Student: The target is a bacterial HMA domain-containing protein.

Target sequence: MTTVDVVFRYGQVPGEPEMRALDNLREVYGIRRIRFNEKDRTVRVEYDATRLNESTVAALLRRSGLDITEKLQLV

Starting nanobody: QVQLVESGGGLVQAGGSLRLSCAASGLTLSLYDMGWFRQAPGKEREFVAAITTGGRTYYADSVKGRFTISRDNSKNTQYLQMNSLKPEDTAVYYCAAFSITDTYREEDVDYWGQGTQVTVSS

Modelled complex:
Amino acid sequence: MTTVDVVFRYGQVPGEPEMRALDNLREVYGIRRIRFNEKDRTVRVEYDATRLNESTVAALLRRSGLDITEKLQLV
Amino acid sequence: QVQLVESGGGLVQAGGSLRLSCAASGLTLSLYDMGWFRQAPGKEREFVAAITTGGRTYYADSVKGRFTISRDNSKNTQYLQMNSLKPEDTAVYYCAAFSITDTYREEDVDYWGQGTQVTVSS
Repeated sequence: MTTVDVVFRYGQVPGEPEMRALDNLREVYGIRRIRFNEKDRTVRVEYDATRLNESTVAALLRRSGLDITEKLQLV
Repeated sequence: QVQLVESGGGLVQAGGSLRLSCAASGLTLSLYDMGWFRQAPGKEREFVAAITTGGRTYYADSVKGRFTISRDNSKNTQYLQMNSLKPEDTAVYYCAAFSITDTYREEDVDYWGQGTQVTVSS
């Protein structure tokens, strides 16, 4: 079991409809934690790399309505 | 920077009600799961209730049917309505903010409030 992080920048701050949709992501097999950083407008997702990959995570976030603009290199 | 400030605690007779509030600053509540823990003297802190970003609620068995958690994102505040209070509900109640997660363990809390005392007399 391999937990990996990916960080995306978003443009538009998510509203209640987006956060309601994101609530459903906790049920997706392999999603572990979703953490926002408001100052940087970033979202960090911890996921099981044996189940998911970065592009699938990005697609899930976009399906929830999140305005993902780029993937960031982790520091 | 980030502060969670509880209010509404106090002394109440058994069978009574209290409403706790937790106001946040430096943090936008709509981006977090929110919850409450409590700690009675000499005991470990225990989970009480949580509410997700989508409005789903979870309760400890000991409080189900008596306590209701809610949130008002426009006021950046969450609430715990406590009805039918019992002496065993006596504790310090702590507001908690979580990253979005599927567990509400103490180690998963990102930010804690300072706590507010609730005392239920028989």

Tutor: Every structure and binding effect here is predicted, not measured.

Student: What do L27Y and Y32K do in the nanobody's CDR1?

Tutor: They cause a large predicted loss. Both original residues only graze the target. Y27 now rests against target E38 and hydrogen-bonds to the backbone of target F36, while K32 has no lasting contact. These contacts don't explain the loss.

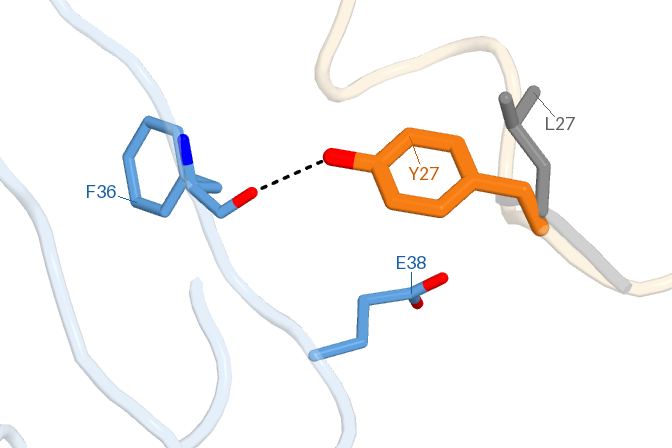
L27Y near target F36 and E38, with the old side chain gray, the new orange and target residues blue. These views use one predicted model apiece and draw its polar contacts as dashes; the discussion ignores those that don't recur across predictions.

Student: What about L27K with T101D in CDR3?

Tutor: That is also a large predicted loss against the start. K27 brushes target E38, as leucine does. D101 keeps the backbone hydrogen bond to target R26 and adds a salt bridge to target R33. Both designs replace L27, which might support the loop's shape, but neither isolates it.

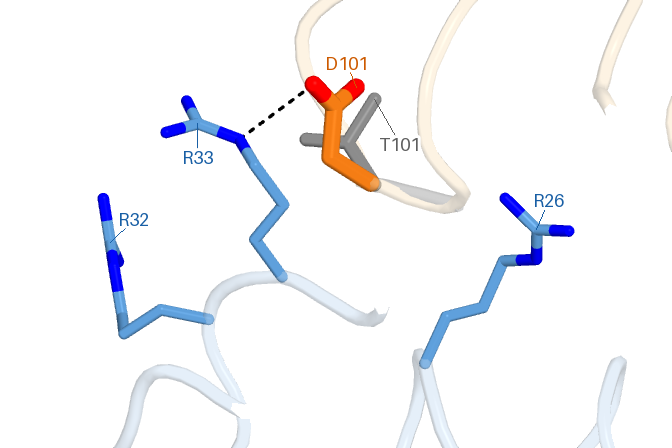
T101D beside target R26, R32 and R33.

Student: And S30E, R56E, T101F and Y104N?

Tutor: A large predicted loss follows, with no reliable placement of the nanobody. In the starting design, R56 forms salt bridges with target D23 and E27, and Y104 hydrogen-bonds to target R26. Glutamate at 56 could repel those acids, though any of the four mutations may contribute.

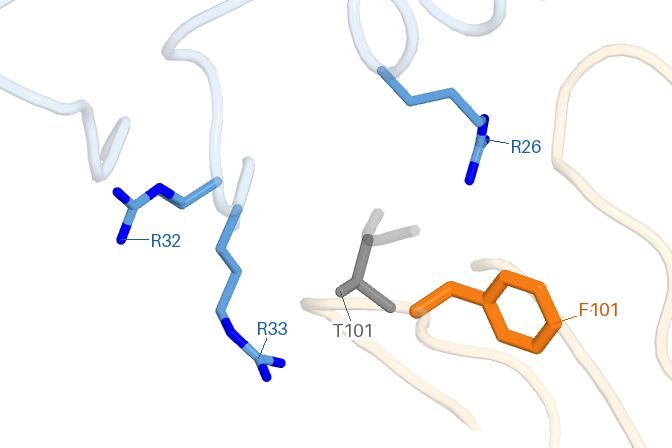
T101F laid onto the earlier design's pose, near target R26, R32 and R33.

Student: How do T28R and S30R fare?

Tutor: They give a predicted gain, and this design becomes the current lead. R28 keeps the backbone hydrogen bond to target E38, forms a salt bridge with it and reaches target V13. Where S30 only skims target M19, R30 hydrogen-bonds to the backbone of target P14 and lies against G15, E16 and M19. Long, positive side chains plausibly suit this acidic edge.

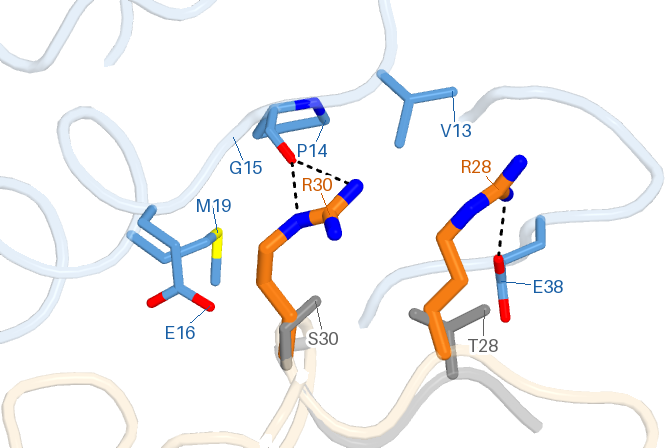
S30R and T28R with target V13, P14, G15, E16, M19 and E38.

Student: What if that lead takes D33Q, T53Y, G54N and I100Q?

Tutor: The predicted loss is large. Q33 gives up aspartate's salt bridge to target R26. Q100 contacts target R33 and R35 but loses isoleucine's backbone pairing with target I34. Y53 loses a hydrogen bond to target M19, while N54 adds bonds to target D23 and N24. The new contacts apparently cannot replace the old.

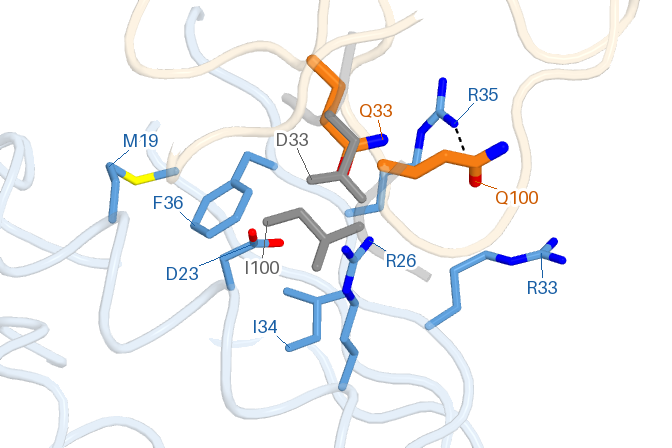
I100Q and D33Q among target D23, R26, R33, I34 and R35.

Student: What happens with S99L and Y104S?

Tutor: They bring a predicted loss. L99 touches target R35 but cannot make serine's side-chain hydrogen bond to it, and the short S104 loses tyrosine's bond to target R26. Either missing bond could matter.

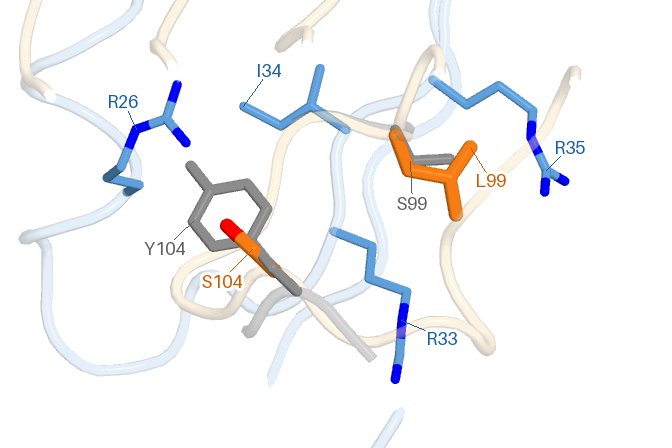
S99L and Y104S near target R26, R33, I34 and R35.

Student: How about R28K, L31V, D33S and S99E?

Tutor: This design shows a large predicted loss, and its binding geometry is uncertain. In the current lead, L31 nestles among target P14, M19, F36 and E38, and D33 pairs with target R26. Shortening the leucine and removing that charge are both plausible causes.

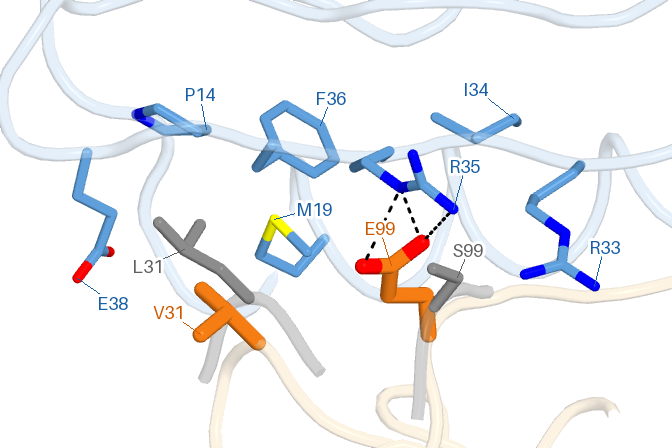
L31V and S99E with target P14, M19, R33, R35, F36 and E38.

Student: Suppose R30S is paired with T52S in CDR2?

Tutor: The result is a large predicted loss. S30 loses the bond to target P14, and neighboring R28 and L31 lose their packing against target V13 and P14. S52 still hydrogen-bonds to target D23 but, lacking threonine's methyl group, no longer leans on target R26. R30 may help seat the surrounding loop.

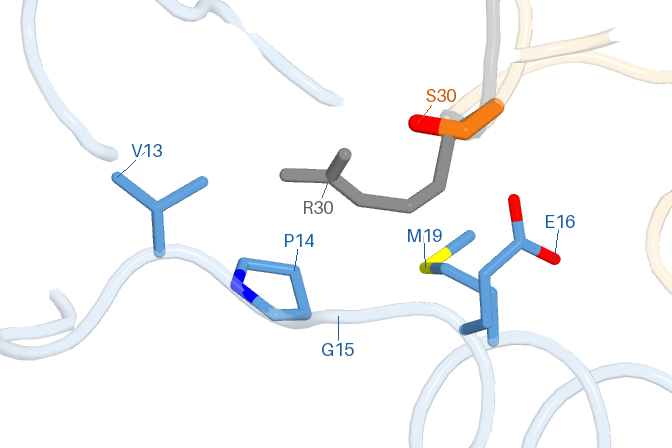
R30S beside target V13, P14, G15, E16 and M19.

Student: What comes of L27N, R30L, I100S and D108E?

Tutor: They produce a large predicted loss. L30 covers the same patch as arginine without bonding to target P14, and the nanobody's R28 picks up that bond but loses its salt bridge to target E38, which N27 now touches. S100 keeps the backbone pairing with target I34 but not the packing. E108 preserves the salt bridge to target R33. Rearranged CDR1 contacts or lost hydrophobic bulk could be responsible.

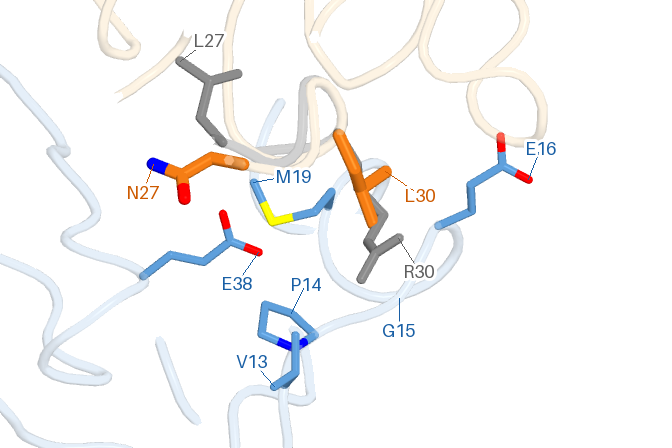
R30L and L27N near target P14, G15, E16, M19 and E38.

Student: And G55F with T101S?

Tutor: A predicted gain makes this the current lead. Glycine hardly reaches the target, whereas F55 lies against E16 and R20 on the target helix, probably using their side-chain carbons as a packing surface. S101 keeps the backbone bond to target R26 and trades a bond to target R32 for packing against target R33. Either mutation could carry the gain.

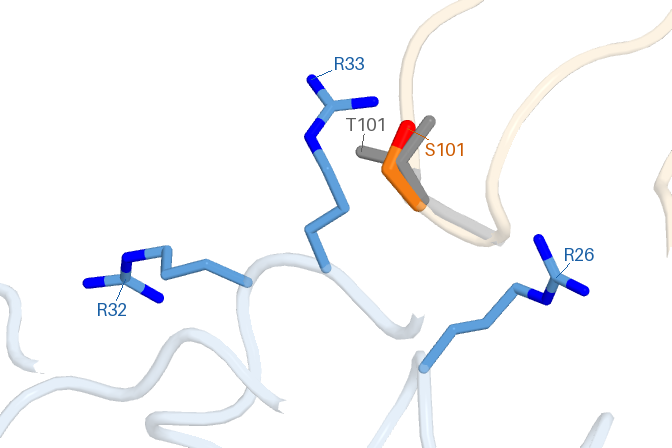
T101S with target R26, R32 and R33.

Student: What do R30S, T52S, T53I and F55G do to that lead?

Tutor: They lead to a large predicted loss. The bond from R30 to target P14 disappears, as does packing from T52 to target R26 and from F55 to target E16 and R20. I53 exchanges a hydrogen bond to target M19 for wider contact with the helix, apparently too little to compensate.

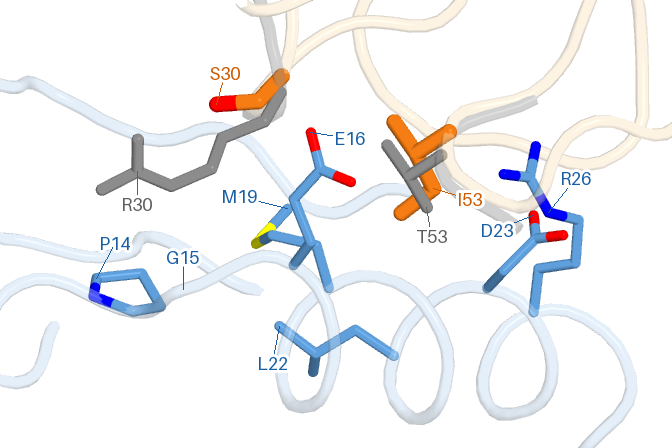
T53I and R30S near target P14, G15, M19, L22 and D23.

Student: What about G26Q, R28K, R56Y and S99N?

Tutor: Predicted binding is about unchanged, so the current lead stays. K28 reproduces arginine's contacts with target V13 and E38, N99 reproduces serine's with target R33 and R35, and Q26 remains peripheral. Y56 gives up the salt bridges to target D23 and E27, suggesting that they are dispensable in this combination.

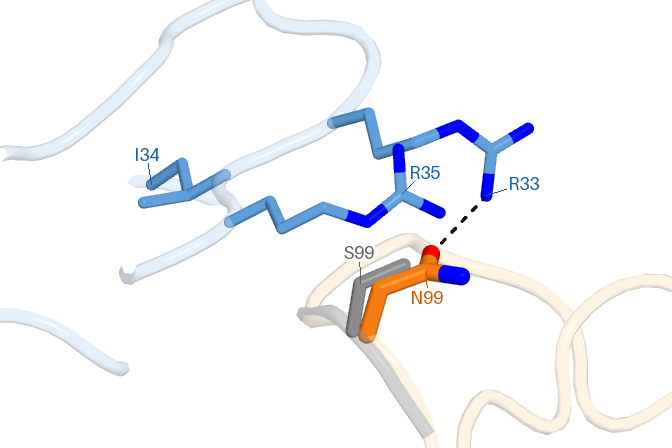
S99N beside target R33, I34 and R35.

Student: How do G26K and G54R compare with the current lead?

Tutor: They come out as a predicted loss. K26, like glycine, only grazes target E38. R54 turns a glancing contact into packing against target R20 and D23 and a hydrogen bond to target N24. Crowding or positive charge near target R20 might outweigh those additions.

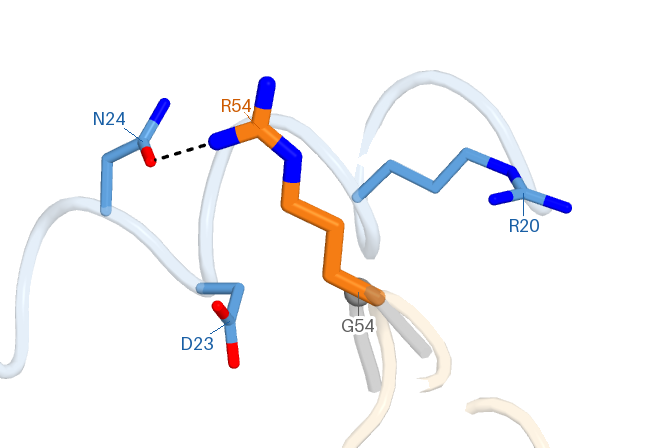
G54R near target R20, D23 and N24.

Student: And T52S, T53I, F55G and S101A?

Tutor: There is a predicted loss. A101 keeps serine's contacts with target R26 and R33, and I53 spreads over target M19, L22 and D23, but the packing from T52 and F55 is gone. The earlier design with these CDR2 mutations and R30S fares worse, which supports a role for the nanobody's R30.

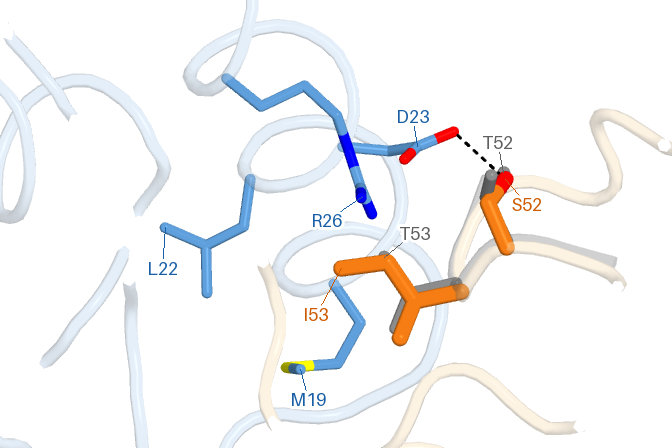
T53I and T52S with target M19, L22, D23 and R26.

Student: What is the effect of R28H and F55E?

Tutor: Neither a clear gain nor a loss is predicted, and the current lead stands. H28 hydrogen-bonds to target E38 without the salt bridge. E55 makes no stable contact, while the nanobody's R30 and N73 regain packing against target E16. That may compensate, and it suggests the phenyl ring is not essential.

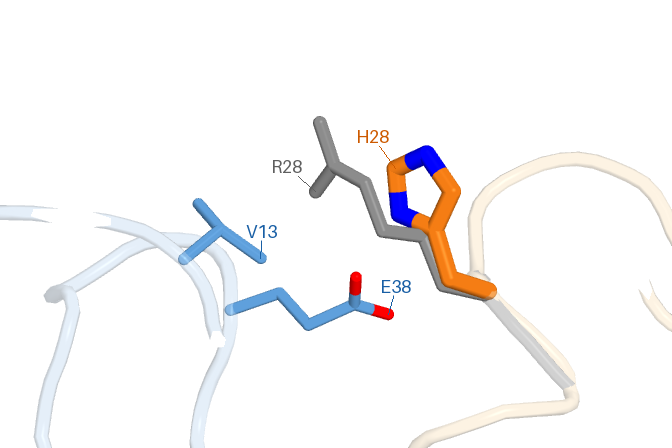
R28H beside target V13 and E38.

Student: How does L31I with S99R turn out?

Tutor: It gives a large predicted loss. I31 keeps most of leucine's contacts but misses target P14. R99 loses serine's hydrogen bond to target R33 and puts a positive charge beside target R33 and R35. Repulsion is a likely contributor, perhaps alongside a poorer fit at 31.

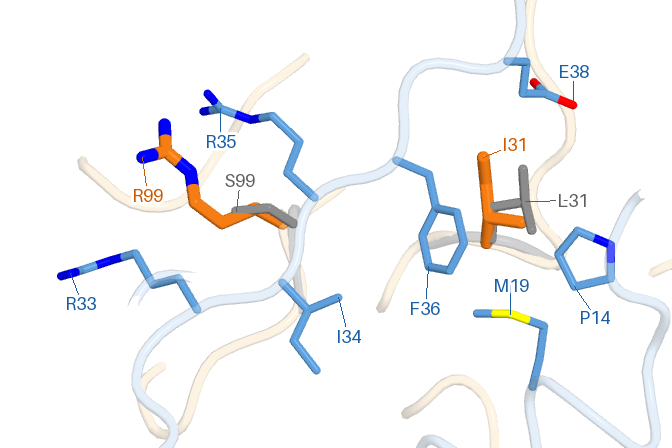
L31I and S99R among target P14, M19, R33, R35, F36 and E38.

Student: What about L29S, T53V, Y104F and D108N?

Tutor: Together they yield a predicted gain and become the current lead. V53 loses threonine's hydrogen bond to the backbone of target M19 but packs against both M19 and D23. N108 gives up the salt bridge to target R33. Position 29 has no lasting contact before or after, and position 104 only skims target R26 either way. Valine may suit the helix surface, but the contacts don't clearly explain the gain.

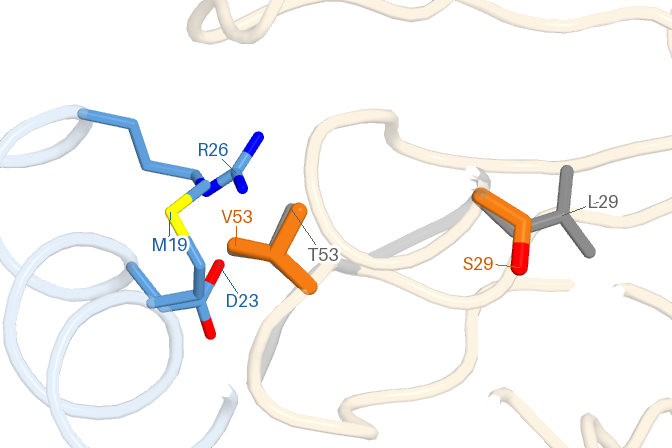
T53V and L29S, with target M19, D23 and R26.

Student: Which design is best overall?

Tutor: This lead, with a large predicted gain over the start. It carries T28R, L29S, S30R, T53V, G55F, T101S, Y104F and D108N.

Its sequence: QVQLVESGGGLVQAGGSLRLSCAASGLRSRLYDMGWFRQAPGKEREFVAAITVGFRTYYADSVKGRFTISRDNSKNTQYLQMNSLKPEDTAVYYCAAFSISDTFREENVDYWGQGTQVTVSS

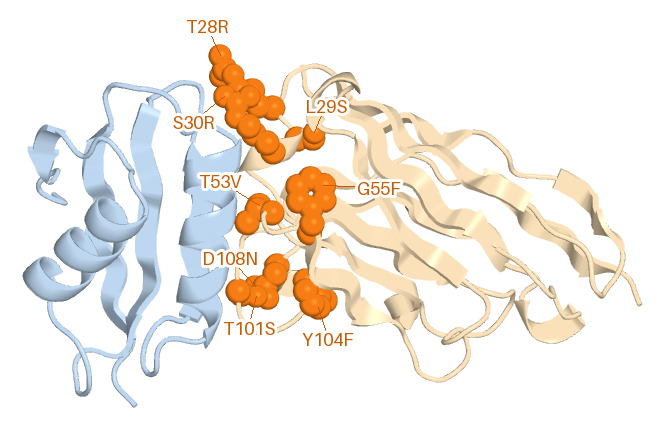
The final complex, with the target pale blue, the nanobody pale orange and side chains that differ from the start as orange spheres.

Student: So what does this target want from a binder?

Tutor: The mutations come in groups, so preferences at single positions are inferences. In CDR1, the predictions favor a hydrogen-bond donor at 28 for target E38, with arginine, lysine and histidine all appearing workable. They also favor arginine at 30 to reach the backbone of target P14, leucine at 31 against target M19 and F36, and aspartate at 33 opposite target R26.

Along the target helix, they favor threonine at nanobody position 52, glycine at 54 and a compact valine at 53. The nanobody's F55 and R56 add contacts but look replaceable. In CDR3, they favor isoleucine at 100, pairing its backbone with target I34, a small neutral polar residue at 99 and serine at 101.

They disfavor positive charge at 99 beside target R33 and R35, added bulk at 54, and replacing the nanobody's L27, R30, L31 or D33. Extra contacts alone are a poor guide, since several designs add them and still show a predicted loss.